A nanobody against a Bacteroidales HU domain-containing protein

The starting design was a 117-residue nanobody that sat with its CDR2 and CDR3 against the strands and adjoining loops of an HU domain-containing protein from Bacteroidales. All structures and outcomes here were computed, and none was checked by experiment.

Target sequence: MGGLSMNKKKKAASSTANLPNDYDKSSNSSRVIQQVRSIFLSGRKVTAKEINSETNSNDARRVISTLRNVEGWNIVDCRLPDNRKLYWLAK

Starting nanobody, numbered sequentially rather than by an antibody scheme: EVQLVESGGGLVQPGRSLTLSCAASGSITSGGVMGWYRQAPGKQRELVAAIYPSSTYYADSVKGRFTISRDNAKNSIYLQMNSLRPEDTALYYCARVDESTGDWAYWGQGTQVTVSS

Computed backbone of the complex, before any changes:
Amino acid sequence: MGGLSMNKKKKAASSTANLPNDYDKSSNSSRVIQQVRSIFLSGRKVTAKEINSETNSNDARRVISTLRNVEGWNIVDCRLPDNRKLYWLAK
Amino acid sequence: EVQLVESGGGLVQPGRSLTLSCAASGSITSGGVMGWYRQAPGKQRELVAAIYPSSTYYADSVKGRFTISRDNAKNSIYLQMNSLRPEDTALYYCARVDESTGDWAYWGQGTQVTVSS
């Protein structure tokens, strides 16, 4: 009775420190989108790096694309000299 | 409508300093993206310095000599130009990004800086 014991490994019990609560992937997507909406609705101009830092995620570009291209938000950008973009919600 | 008015240009000797000022008026938000461009005769206009909400930019040719700053209460930016060189001679333009498009769309008339013995 051991064929699937490797798939039933109990590593998760001792590795809670490896996956912070605010880094749950499914919760991260919903939470990050809501946080990014709030950032843009506040009128701030932000880089993707700043969004990722504030949301504790790596999803800034994907969320910006979703808001812009799927939800139709008028998110504009200007290019910074280091090839990053500064984003904000245009009125 | 945004209007930009530069001042502070002049004729100075190499090694001296000047401060350029740019006052913005019209339908503007505090803390917008603004900067200084320059254009010497026969050359393309180049970005010299810019100020963003959390950072600044300087062209390599002016880094360490020029400092951009902003006074949000006066809707103004400044360019402190130290250790001026003949190659800094140009017409200096204040510019502001249009917040609806992200393009450098608003420009002043320019103020002349001439660095000569």

In CDR2, Tyr52 lay against the target's Leu80 and Pro81, Tyr57 against Pro81, and Pro53 against Lys45 and Leu86. In CDR3, Val97 rested on the target's Trp88. Nearby Glu99 packed against both Lys45 and Trp88, forming a salt bridge with the first and a backbone hydrogen bond with the second.

The first mutant, T29L/T101I, ranked worse than the start. Position 29 in CDR1 lost its faint contact with target Lys45, while Ile101 in CDR3 only grazed target Val76 and Asp77, as threonine had. Binder Gly31 gained a backbone hydrogen bond to Lys45, but neither hydrophobic replacement found new packing.

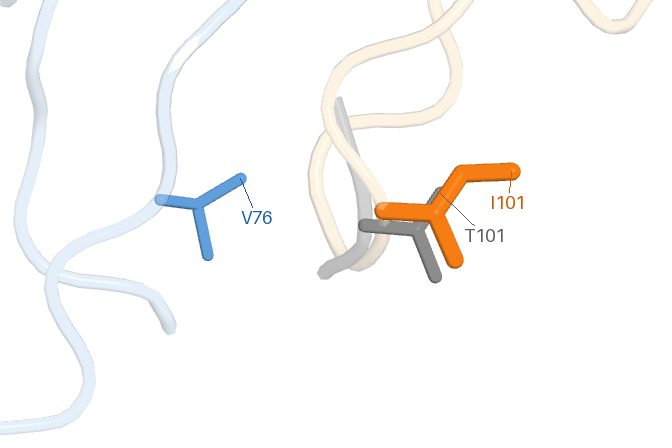
T101I beside target Val76, with the old side chain gray, the new one orange and target residues blue. Dashes in these pictures mark polar contacts in a single prediction; the text follows the consensus of the predictions, so the two can differ.

T29I/E99R scored far below the start, and no reliable pose emerged. Arginine put a positive charge where glutamate had paired with target Lys45, a plausible cause, though the mutation at 29 may have contributed.

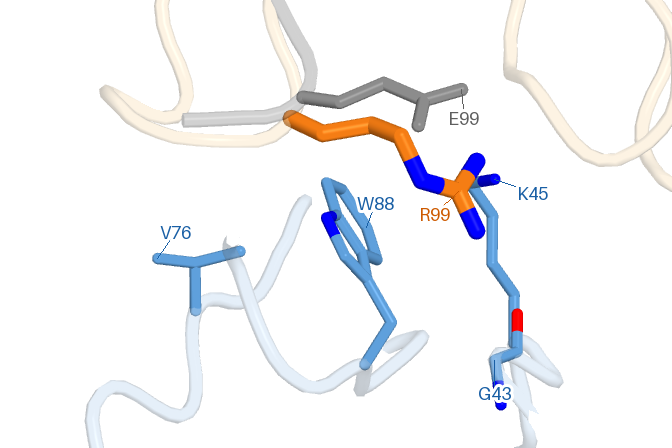
E99R laid onto the starting pose, near target Lys45, Val76 and Trp88.

Y52M also ranked far worse. The nanobody could not be placed with confidence, suggesting that flexible methionine was a poor substitute for a flat ring against target Leu80 and Pro81.

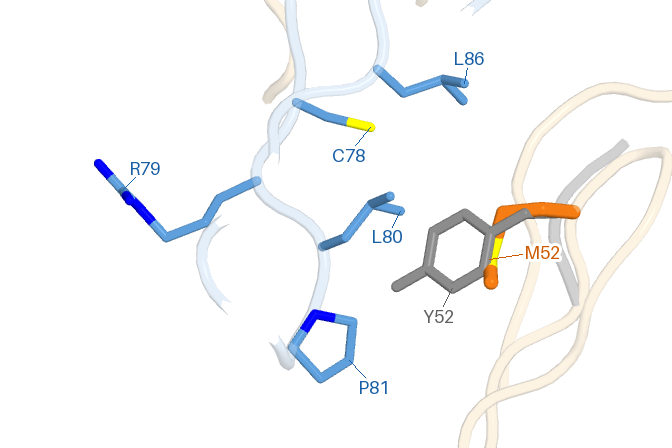
Y52M laid onto the starting pose, near target Leu80, Pro81 and Leu86.

With Y57K, predicted affinity was far lower. Aromatic rings stack well on proline, and trading the one on target Pro81 for a charged chain probably explained why the pose became uncertain.

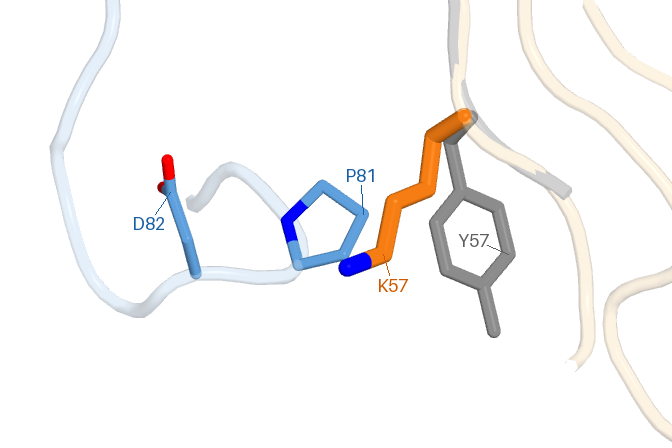
Y57K laid onto the starting pose, near target Pro81 and Asp82.

E99D ranked better than the start and became the current lead. Aspartate kept the salt bridge to target Lys45 and the backbone hydrogen bond to Trp88, while giving up glutamate's packing on both. The shorter acid evidently sufficed, but the contacts did not explain its advantage.

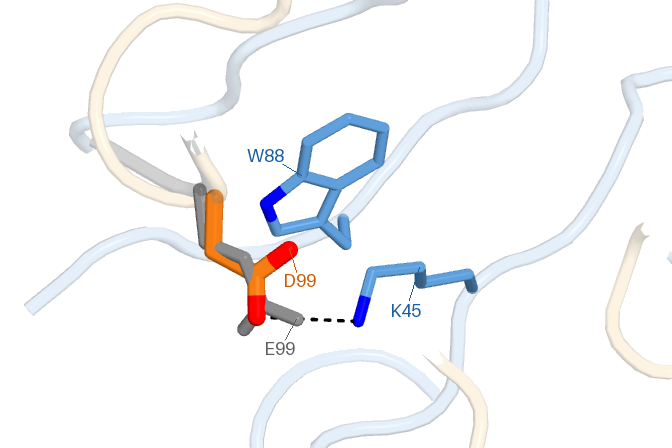
E99D with target Lys45 and Trp88.

Adding G31Y left the ranking about level, and it was not kept. Tyrosine at this CDR1 position merely brushed target Lys45, as glycine had. Binder Tyr52 picked up packing on target Pro81, without evident benefit.

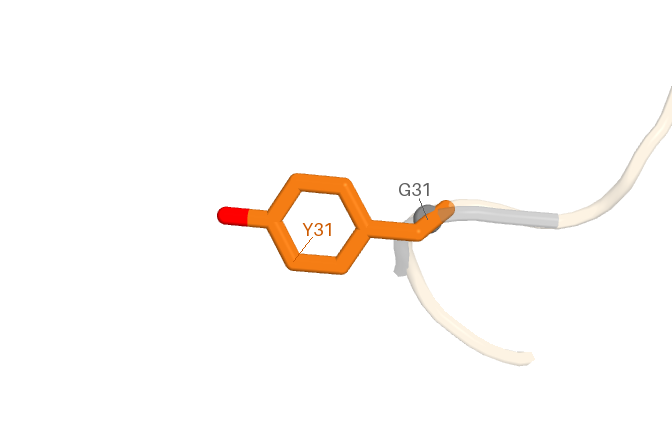
G31Y, with no target residue close enough to draw.

P53Q/D99L was far inferior to the current lead by the score. It replaced a rigid CDR2 proline resting on target Lys45 and removed the acid paired with that same lysine. Either loss could have accounted for the lack of a dependable pose.

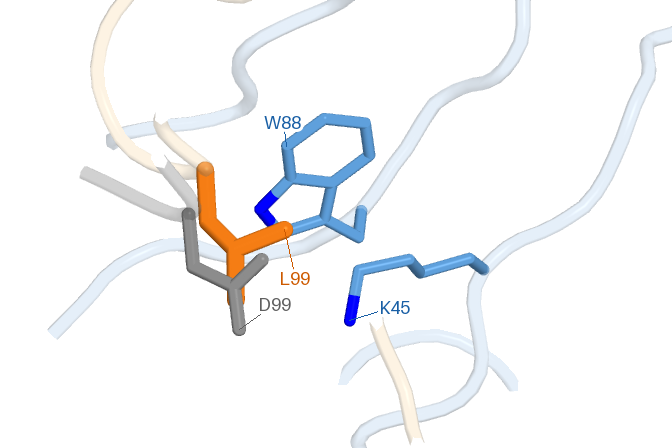
D99L overlaid on the lead's pose, near target Lys45 and Trp88.

S54R/G102N ranked far worse, with no convincing placement. Binder Ser54 had lightly touched target Glu50, and Gly102 had skimmed Asp77, Cys78 and Trp88. Arginine might have been expected to suit the glutamate, but its effect could not be separated from possible crowding by asparagine in CDR3.

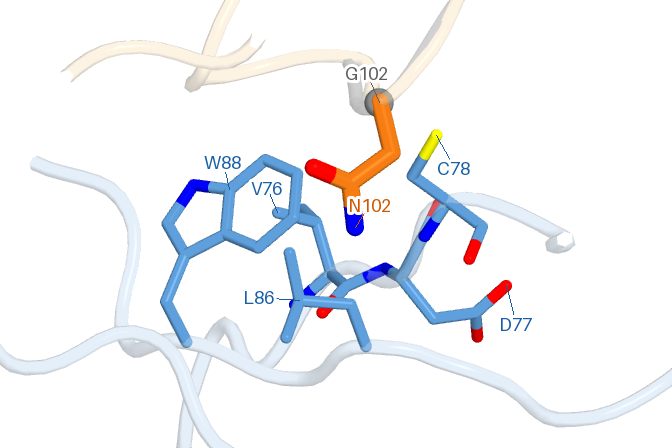
G102N overlaid on the lead's pose, near target Asp77, Cys78 and Trp88.

Predicted affinity was far lower for G31R/D99T too. This pair brought a positive charge near target Lys45 while removing its acidic partner, which may be why no clear binding mode appeared.

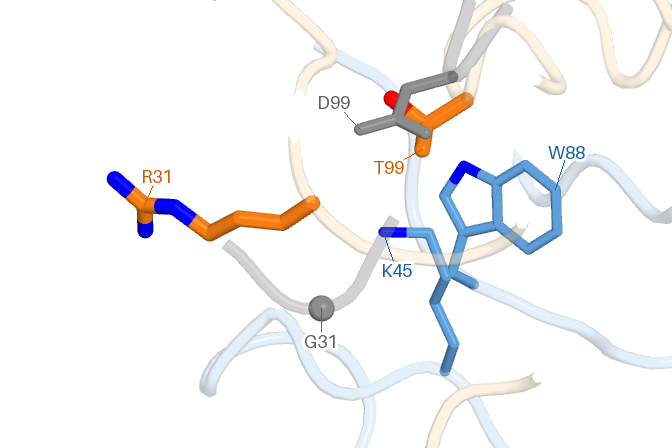
G31R/D99T overlaid on the lead's pose, near target Lys45 and Trp88.

V33Q scored far below the current lead. This CDR1 valine had made only glancing contact with target Lys45 and Leu86, yet replacing it left the pose unresolved. A longer, polar side chain probably fitted poorly beside the leucine and the lysine's hydrocarbon stem.

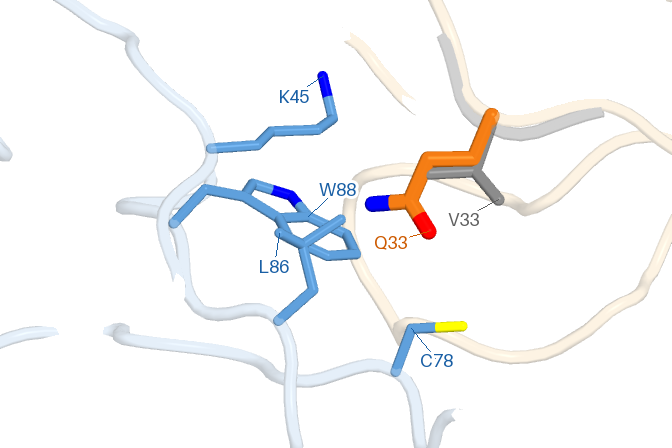
V33Q overlaid on the lead's pose, near target Lys45, Cys78, Leu86 and Trp88.

G102V ranked far worse and gave no trustworthy complex. Glycine may have let CDR3 pass close to target Asp77, Cys78 and Trp88, or allowed a backbone turn that branched valine resisted. Tight space would also fit the earlier mutant carrying Asn102.

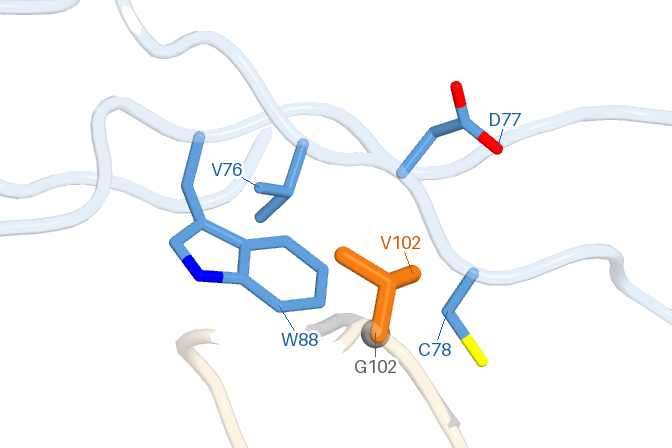
G102V overlaid on the lead's pose, near target Asp77, Cys78 and Trp88.

D98V/D99L was far inferior by the score, and its placement was uncertain. Two CDR3 acids became hydrophobic. Asp98 had scarcely reached target Trp88, so losing the bridge from Asp99 to target Lys45 seemed the likelier cause, though it was not isolated.

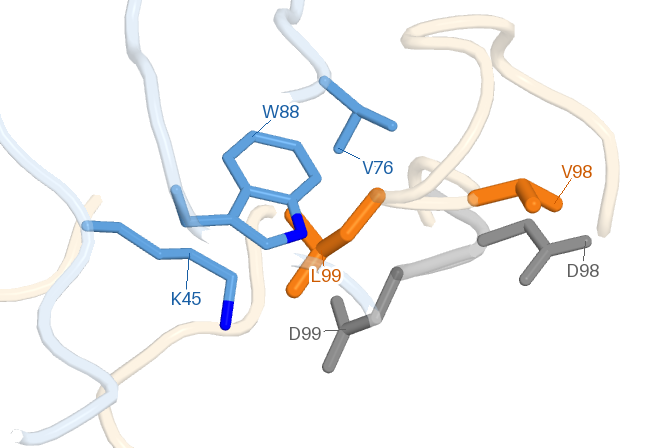
D98V/D99L overlaid on the lead's pose, near target Lys45, Val76 and Trp88.

For V97F, predicted affinity was far lower. Valine had already fitted against target Cys78 and Trp88, and the absence of a settled pose suggested there was no room for a phenyl ring.

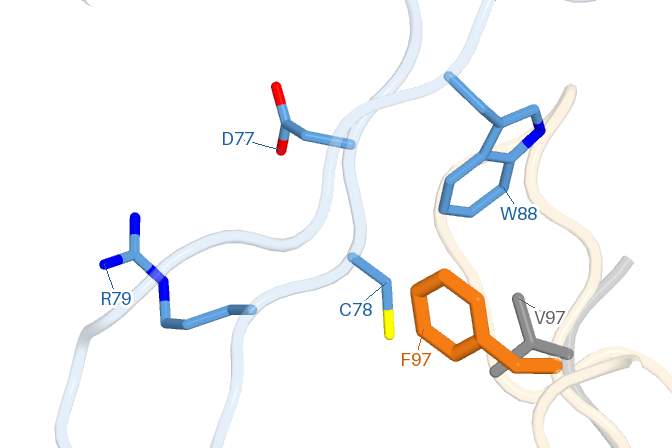
V97F overlaid on the lead's pose, near target Cys78, Arg79 and Trp88.

D99W likewise scored far below the current lead, without a credible pose. Tryptophan added bulk and could not form the salt bridge to target Lys45. As a single mutation, it supported what the paired ones had implied, that position 99 favored an acid.

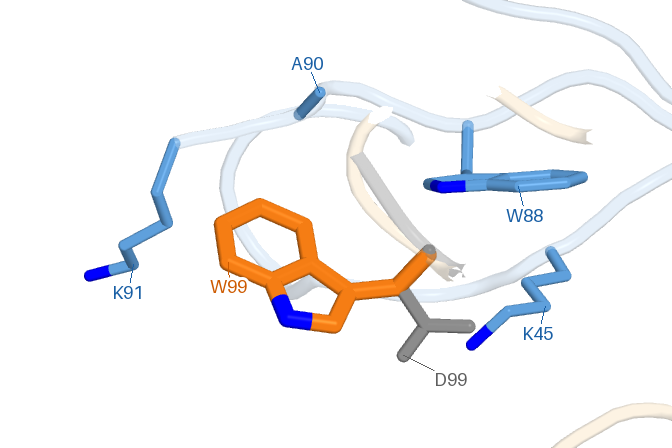
D99W overlaid on the lead's pose, near target Lys45, Trp88 and Ala90.

S30N/S55K ranked far better and became the current lead, with Asp99 retained. Neither serine had made a lasting target contact, nor did Asn30 in CDR1, but Lys55 in CDR2 formed a salt bridge with Glu50 on a target helix. The pose shifted as well. Binder Val33 now packed against target Lys45, and framework Leu47 against target Arg79 and Leu80, while Tyr52 lost its packing on Leu80 and Pro53 its packing on Lys45. The new charge pair plausibly favored this arrangement, although a contribution from Asn30 could not be excluded.

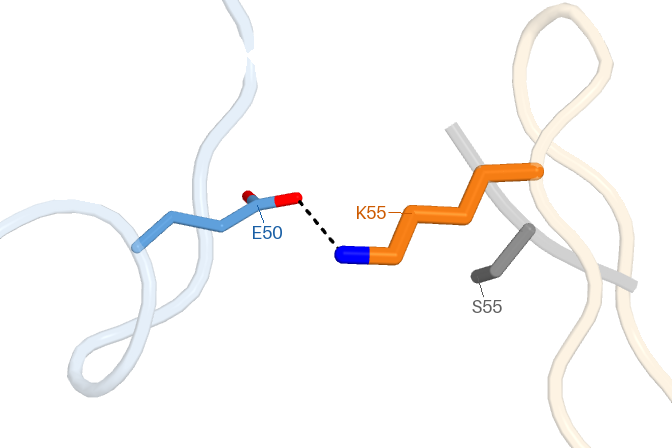
S55K with target Glu50.

Against this new lead, K55T/D98N ranked far worse. Short, neutral Thr55 lost the bridge to target Glu50, whereas Asn98 grazed target Trp88 just as aspartate had. The pose moved, undoing the packing gained by Val33 and Leu47 and restoring the older contacts of Tyr52 and Pro53. Binder Ser54 hydrogen-bonded to Glu50, apparently without making up the loss. The reversal pointed to Lys55, though again two residues had changed.

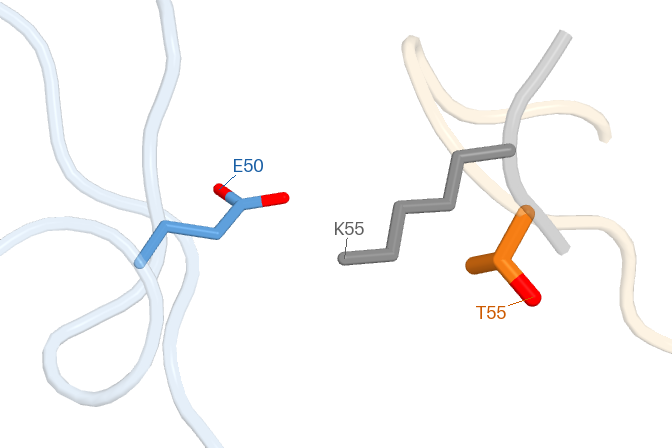
K55T with target Glu50.

S54T scored about the same as the current lead and was not carried forward. Neither residue held a persistent target contact, so the extra methyl group presumably had little to act on.

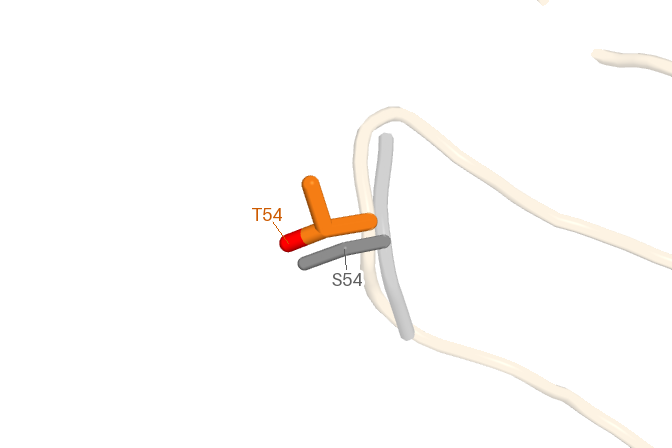
S54T, with no target residue close enough to draw.

D99E left predicted affinity essentially unchanged, and Asp99 stayed. Glutamate kept the salt bridge to target Lys45 and the backbone hydrogen bond to Trp88, and added packing on the lysine. Either acid served here, so aspartate's earlier advantage seemed to depend on its surroundings.

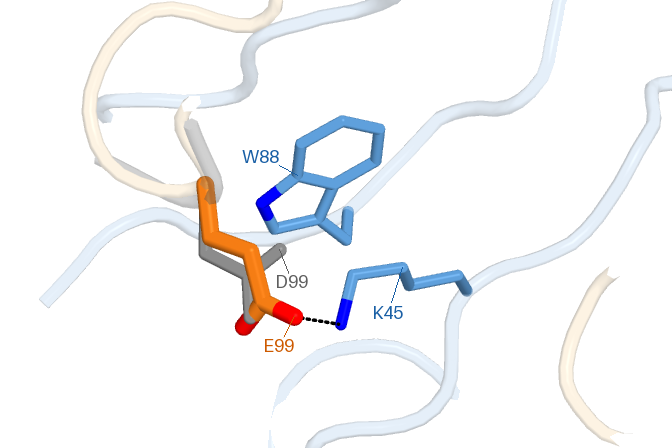
D99E with target Lys45 and Trp88.

The best design overall carried S30N/S55K/E99D and ranked far better than the start, with a confidently predicted interface.

Final sequence: EVQLVESGGGLVQPGRSLTLSCAASGSITNGGVMGWYRQAPGKQRELVAAIYPSKTYYADSVKGRFTISRDNAKNSIYLQMNSLRPEDTALYYCARVDDSTGDWAYWGQGTQVTVSS

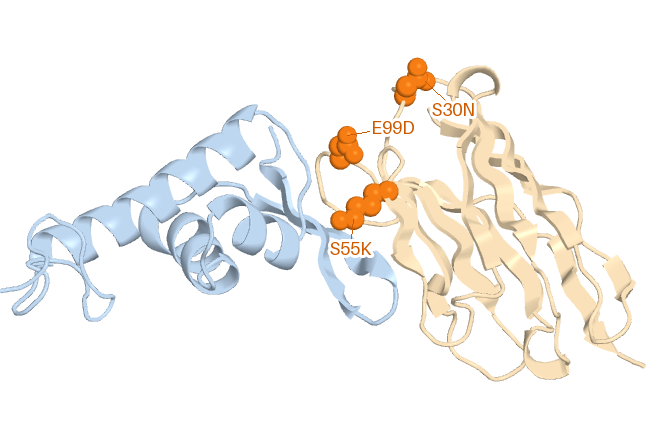
The final complex, with the target pale blue, the binder pale orange and the side chains that differ from the start as orange spheres.

Taken together, the predictions favored a binder with two complementary charges: an acid at 99 for target Lys45, with a backbone hydrogen bond to Trp88, and probably a lysine at 55 for target Glu50. They also favored tyrosines at 52 and 57, which ended up against target Lys45 and Leu86, and Leu80 and Pro81, respectively. Compact valines suited position 33, on Lys45 and Leu86, and position 97, on Cys78 and Trp88, while glycine suited 102.

Several unmutated positions completed the modelled interface. Binder Leu47 covered target Arg79 through Pro81, and Ala50 met Pro81. Hydrogen bonds involving backbone joined binder Tyr58, Asp60 and Trp104 to target Arg84, Asp82 and Arg79, respectively, although Asp60 also sat close to the like charge of Asp82.

The predictions argued against removing the acid at 99, replacing those two tyrosine rings with flexible chains, or putting larger side chains at 33, 97 or 102. Extra bulk alone at the peripheral positions 31 and 54 brought no predicted gain.